# Side-chain swaps in a nanobody against a glutaredoxin domain

The site on this target, a glutaredoxin domain-containing protein, posed a problem of mixed chemistry. Aromatic and sulfur-containing side chains lay among charged residues and loops, so a binder had to cover nonpolar surface without leaving buried polar groups unpaired.

Target sequence: MAKVIMYTTVTCPFCKMQKDYLNSKNIQFSEILVDENPDEAQKMIEISGQMGVPFTIITKDNGLQENILGFDKARIDAALGLANSE

Starting nanobody (VHH): QVQLVESGGGMVQPGGSLRLSCAASGFTFSDYYMSWVRRAPGKGPEWVSVIDDDGDATSYADSVEGRFTISRDNAKNTLYLQMNSLKPEDTALYYCARHEGVTSLYKAYWGQGTQVTVSS

Structure prediction before any mutation:
Amino acid sequence: MAKVIMYTTVTCPFCKMQKDYLNSKNIQFSEILVDENPDEAQKMIEISGQMGVPFTIITKDNGLQENILGFDKARIDAALGLANSE
Amino acid sequence: QVQLVESGGGMVQPGGSLRLSCAASGFTFSDYYMSWVRRAPGKGPEWVSVIDDDGDATSYADSVEGRFTISRDNAKNTLYLQMNSLKPEDTALYYCARHEGVTSLYKAYWGQGTQVTVSS
């Protein structure tokens, strides 16, 4: 089962869009709110090289990790094995 | 030339309904995520709703969830917002927005807006 970690802010439209999308597909995820957590914001910047949200880390069952910037539905679908339904 | 033209605004009593339209031209509409954004008098822009490029994923601000429905018709290059159970706090200039990206950092291209006024 893939592990999904998402860095977000409270007011981010694409963050809410991504959460709503994952919930609609019954995908479990962990959310890290960076707007009141400067240590987590710094970690996200160090990992991603930028300050934008959502930033998503998907760790697959084989240990491979996908880092996805923004609500990139096609990349999320591919990383989670959802792309073949379209 | 990229154009977004909003229409369908007007005056309505509380509890009423309106349907906004946004006619898109000058770009491949089906390639872009779209939003409705509103600006109430004396306030900054407030995101209302967002829809992905094929209409499969939608999301709403908490203040409008359950009352507003975003949709699109890619064959007609048109974005819609169905607004039900309107309240005075929904009074604003409503803009159609084309997203240039899908993070908090990307700017959006905005239309001219259509006025919605909800008054008792």

Computation, not experiment, underlies every structure and every effect on binding described here. Each trial modified the current lead, the best design up to that point, and was compared with it. Numbering is sequential along each chain and follows no antibody scheme. Residues belong to the binder unless assigned to the target.

## The CDR2 and CDR3 loops

Trial 1 combined D56G+V102K, in CDR2 and CDR3 respectively. The starting nanobody could not be placed reliably on the target, so none of its residues had known contacts. The pair was predicted to be about neutral for binding and was not kept. The variant's placement was also uncertain, suggesting that added positive charge was not enough to define an interface.

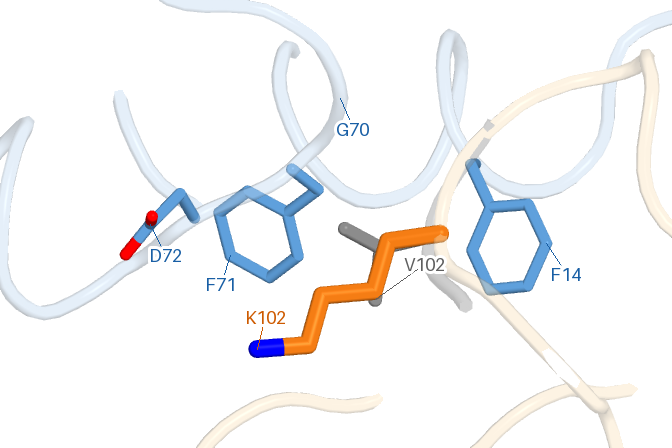
V102K near target F14, G70, F71 and D72, with the old side chain in gray, the new one in orange and target residues in blue. These views use one predicted model apiece and draw its polar contacts as dashes; some don't hold up in repeat predictions, and the text doesn't count them.

Trial 2, D52F+A57F, replaced an acid and a small side chain in CDR2 with aromatic rings. Its computed effect was to reduce binding. No dependable binding mode emerged to explain why.

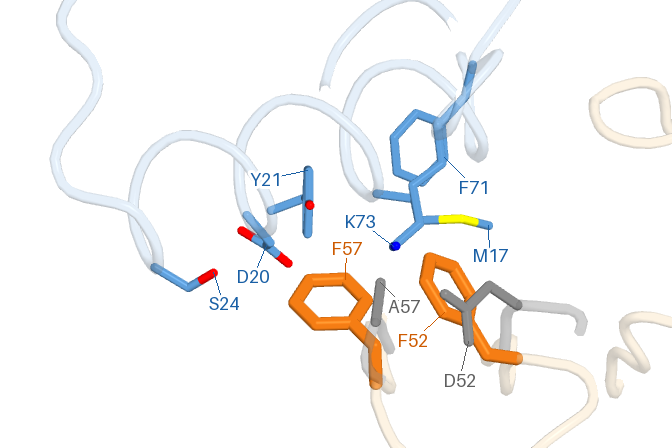
D52F+A57F with target M17, D20, Y21, S24, F71 and K73.

In trial 3, I51L+S59E moved a branch point and added an acid in CDR2. With these swaps, predicted affinity fell. The complex remained poorly defined, and the loss could not be assigned to either one.

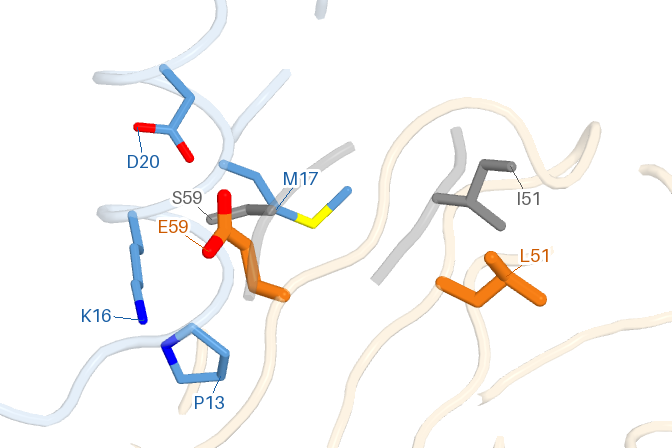
I51L+S59E with target P13, K16, M17 and D20.

Trial 4, I51D+L105Q, made one hydrophobic position in each loop polar. This was modelled as an affinity-reducing change, again without reliable contacts. Residue 51 usually faces the core of a nanobody, so a charge there may have been poorly accommodated.

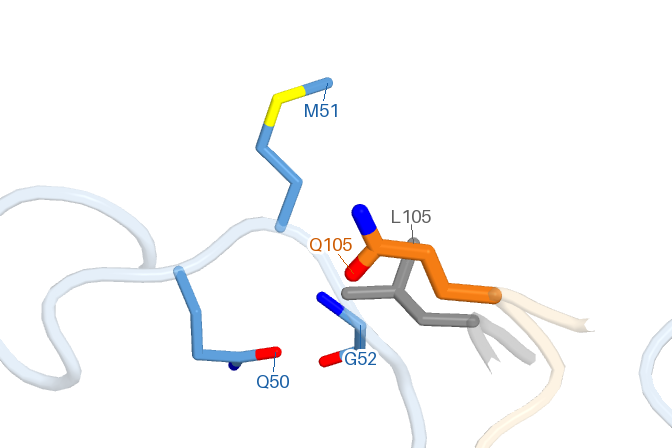
L105Q beside target Q50, M51 and G52.

Trial 5 put a hydroxyl and an acid side by side in CDR3 through V102T+T103E. The result was a predicted loss of affinity. The variant's position was too uncertain to support a structural explanation.

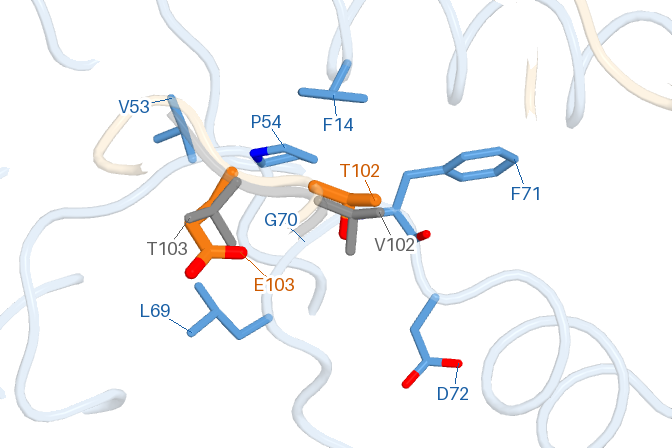
V102T+T103E with target F14, V53, P54 and L69 through D72.

Trial 6, V102E+S104L, gave CDR3 an acid and a larger aliphatic side chain. The pair was predicted to be detrimental to binding. No contacts could be assigned, and the starting sequence remained the current lead.

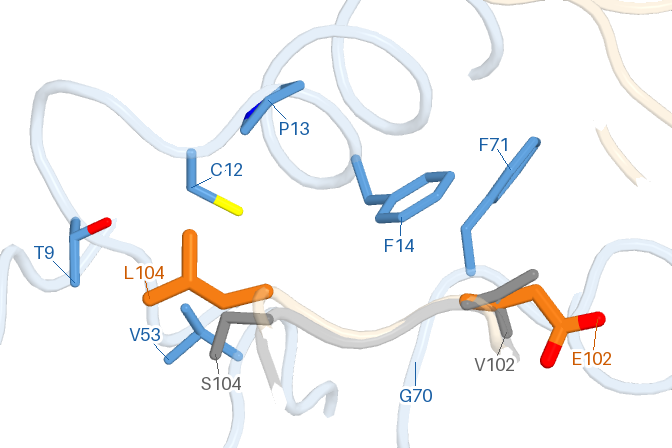
V102E+S104L with target residues including C12, F14, V53, G70 and F71.

Trial 7, A57L+S104H, enlarged one small residue in each loop. Its computed effect was to improve binding, and the variant became the current lead.

The nanobody now adopted a defined position. L57 rested against target Y21, F71 and K73, whose rings and lysine methylene chain suit an aliphatic partner. H104 lay against target C12, G52 and V53, and hydrogen-bonded to the backbone of that valine through both its main chain and its side chain. The two residues plausibly anchored separate parts of the site, although this trial could not divide the credit.

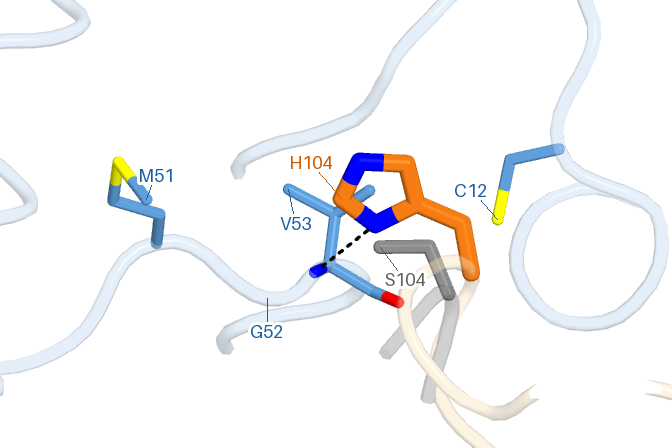
S104H beside target C12, M51, G52 and V53.

## The target's helical face and flanking loops

Trial 8 made the single swap L57M, at the leucine touching target Y21, F71 and K73. Predicted affinity fell, and the binder no longer had a reliable placement. Because both residues are hydrophobic, the patch probably favored the branched shape of leucine over a more flexible chain.

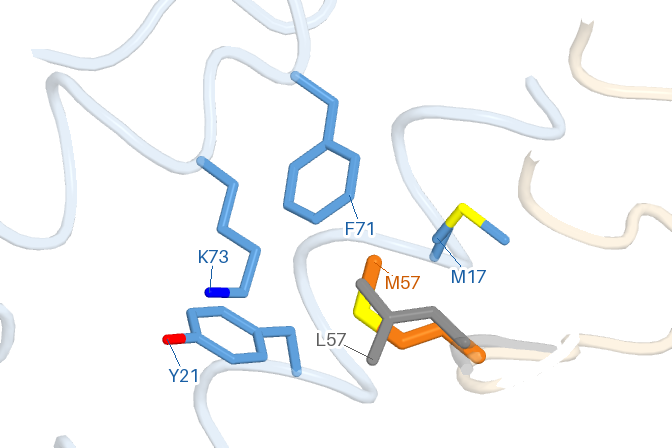
L57M with target M17, Y21, F71 and K73.

Trial 9 introduced V102R in CDR3. The valine had touched target F14, G70 and F71, forming a main-chain hydrogen bond with the last. The swap was modelled as affinity-enhancing and was carried forward. Arginine kept that bond and lay against target F14 and F71. Its long chain and cationic tip may have suited these aromatic rings, although no new target partner appeared to account for the gain.

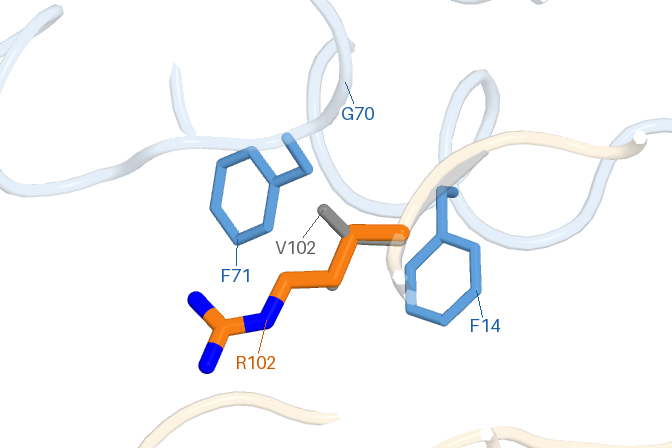
V102R beside target F14, G70 and F71.

Trial 10 was Y33R+S59F. In CDR1, Y33 had nestled against target F14, M17 and F71, while S59 touched target K16 and M17 and hydrogen-bonded to target D20. A large predicted loss of affinity followed, and the binding mode became uncertain. Either removing the ring from a nonpolar cluster or replacing a small hydrogen-bonding residue with a bulky one could have been responsible.

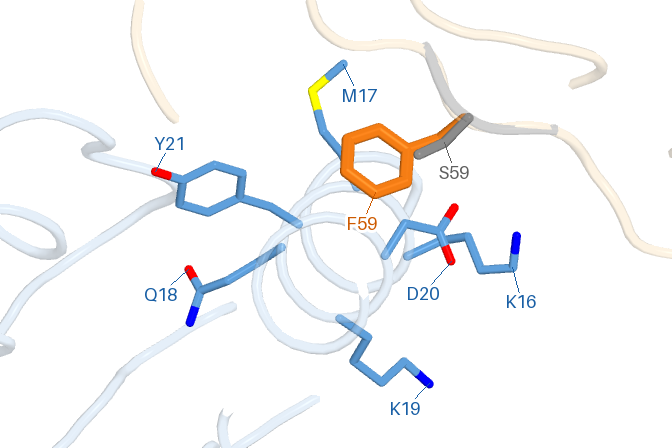
S59F, laid onto the earlier design's pose, with target K16 through Y21.

Trial 11, D52E+G101K, altered two residues that only grazed the target, at its M17 and F14 respectively. The pair was predicted to be strongly detrimental, and the complex lost its defined arrangement. Such light contacts did not explain so large an effect. The loops may have depended on a short side chain at 52 or on glycine's flexibility at 101.

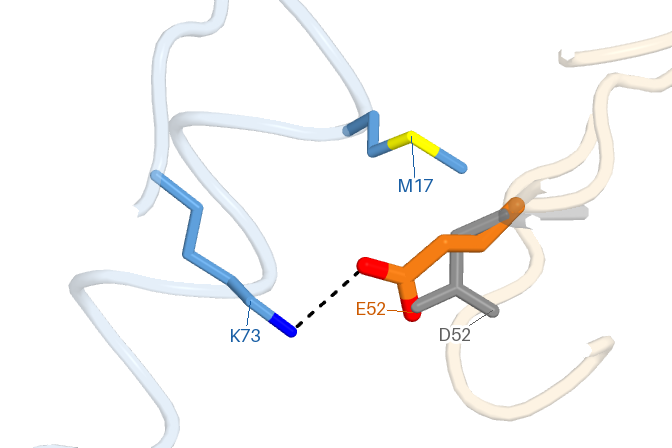
D52E with target M17 and K73.

Trial 12, Y33M+L105F, replaced the tyrosine on target F14, M17 and F71 and the CDR3 leucine on target M51 and G52. Its computed effect was to reduce binding sharply, leaving no trustworthy placement. Methionine may have been a poor substitute for a flat ring, or phenylalanine may have been too bulky beside the target loop.

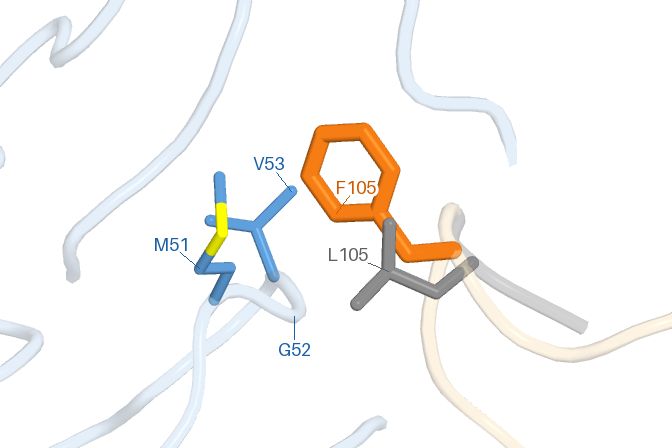
L105F beside target M51, G52 and V53.

Trial 13 introduced S59M+H104V. The serine had hydrogen-bonded to target D20, and the histidine to the backbone of target V53. Predicted affinity fell steeply, and new contacts could not be established. Neither replacement could reproduce those side-chain bonds, which offered a plausible but unseparated pair of causes.

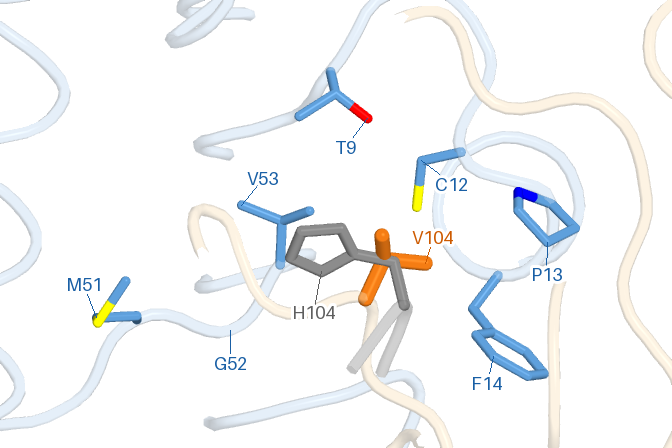
H104V with target residues including C12, P13, M51, G52 and V53.

## The surface around target F14 and M17

Trial 14, H99P+Y106D, changed both flanks of the CDR3 contact segment. H99 had rested on target F14, whereas Y106 had no persistent contact with the target. The pair was modelled as strongly affinity-enhancing, and both swaps entered the current lead.

P99 still touched target F14, and D106 also lacked a steady partner, so the contacts at these positions did not explain the gain. Proline may have restrained the loop in a useful shape, or aspartate may have suited an exposed position better than tyrosine.

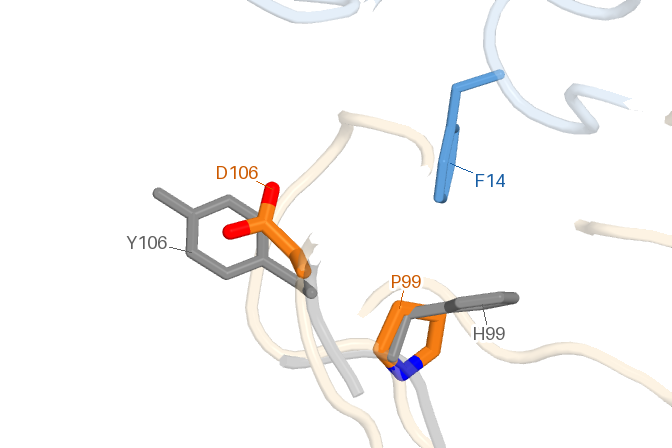
H99P+Y106D with target F14.

Trial 15, Y33F+D52P, removed the hydroxyl from the ring on target F14, M17 and F71 and replaced the acid that brushed target M17. The outcome was a large predicted loss of affinity. Yet F33 retained all three partners, and P52 pressed more fully against target M17, so lost packing was not an evident cause. The hydroxyl or the acid may have supported the binder's own structure, or proline may have strained CDR2.

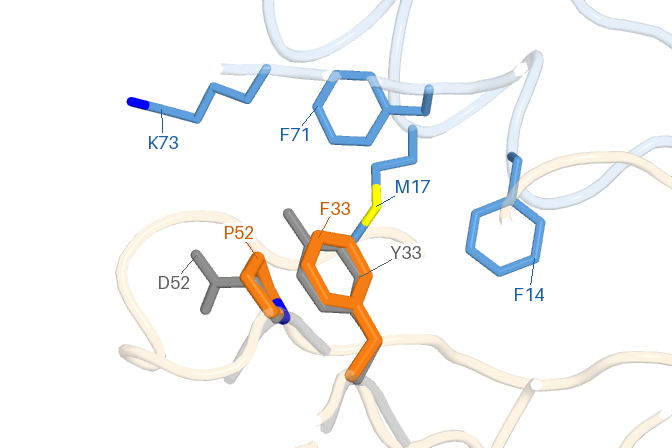
Y33F+D52P with target F14, M17, F71 and K73.

## The target backbone at F71 and V53

Trial 16 was I51Y+R102I. I51 had made only glancing contact with target M17. In the current lead, R102 now touched target F14, G70 and F71, and both its main chain and its side chain hydrogen-bonded to the backbone of target F71. The pair was predicted to be highly detrimental to binding. Y51 remained peripheral, while I102 kept the packing and the main-chain bond and also reached target D72. The missing side-chain bond was a likely cost, although a bulky residue at 51 could also have disturbed CDR2.

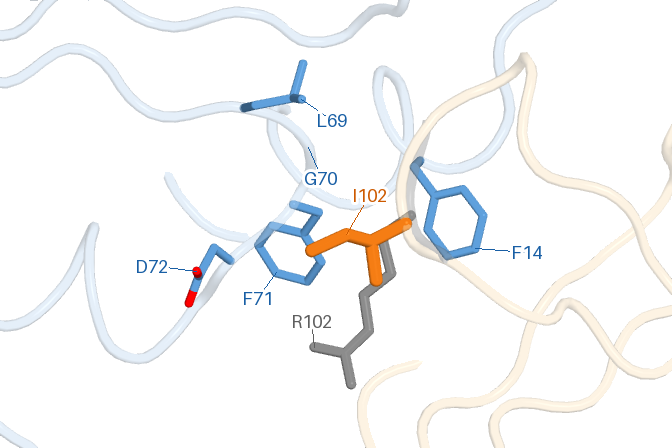
R102I with target F14 and L69 through D72.

Trial 17 made H104L alone, replacing the histidine that lay on target C12, G52 and V53. Its computed effect was to reduce binding. Leucine still touched target C12 and V53 and kept the main-chain bond, but it lost the contact with target G52 and the side-chain bond to target V53. Histidine therefore seemed to supply a polar fit that hydrophobic bulk could not replace.

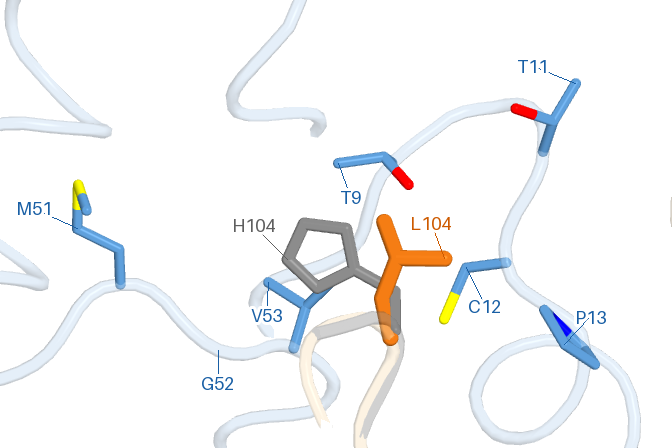
H104L with target residues including T11, C12, M51, G52 and V53.

Trial 18, R102E, reversed the charge of the residue spanning target F14, G70 and F71. With this swap, predicted affinity fell sharply. Glutamate kept the main-chain bond and the contact with target G52's counterpart in the other loop, G70, but lost the packing on both rings and the side-chain bond. A carboxylate cannot donate a hydrogen bond to a backbone carbonyl and pairs poorly with aromatic faces, which probably accounted for the loss.

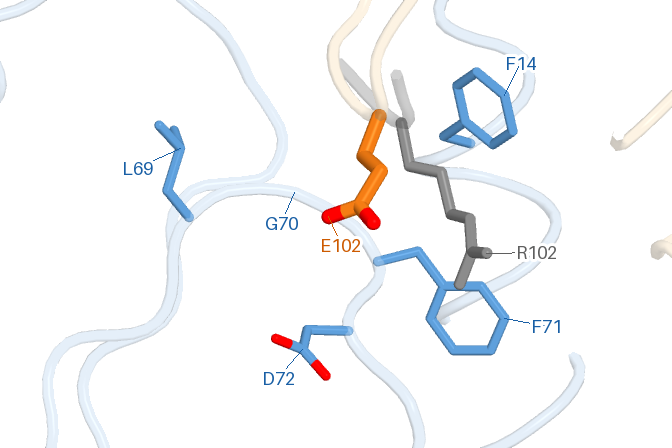
R102E with target F14, L69, G70, F71 and D72.

## The whole interface

The best design was that of trial 14, carrying A57L+H99P+V102R+S104H+Y106D. It was predicted to bind far better than the starting nanobody, although its interface was modelled with only moderate confidence.

Final sequence: QVQLVESGGGMVQPGGSLRLSCAASGFTFSDYYMSWVRRAPGKGPEWVSVIDDDGDLTSYADSVEGRFTISRDNAKNTLYLQMNSLKPEDTALYYCARPEGRTHLDKAYWGQGTQVTVSS

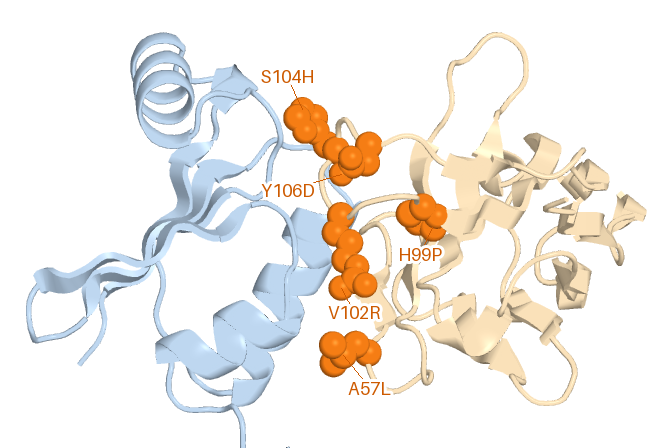
The final complex, with the target in pale blue, the binder in pale orange and the side chains that differ from the start as orange spheres.

The predictions favored a CDR3 that paired with the target backbone at two points and reinforced each with a side-chain hydrogen bond. Arginine at 102 did so at target F71 while also covering target F14, and histidine at 104 did so at target V53. Single swaps supported both choices, as well as leucine over methionine at 57, against target Y21, F71 and K73. P99 and D106 were favored as a pair, with their separate contributions unknown.

Around these positions, the favored design kept tyrosine at 33 on target F14, M17 and F71, a small hydroxyl residue at 59 for target D20, and leucine at 105 on target M51 and G52. Those preferences rested only on paired swaps. T103 added packing on target G52, V53 and L69, as did V50 on target M17. The framework, which was never varied, engaged target K16 through W47, the backbone of Y60 and a salt bridge from E65, although that acid also lay near target D20.

The predictions argued most directly against an acid at 102, an aliphatic residue at 104 and methionine at 57. Less certainly, they discouraged replacing Y33, I51, D52, S59, G101 or L105, since every pair that altered one of them lowered predicted affinity, even where the original residue scarcely reached the target.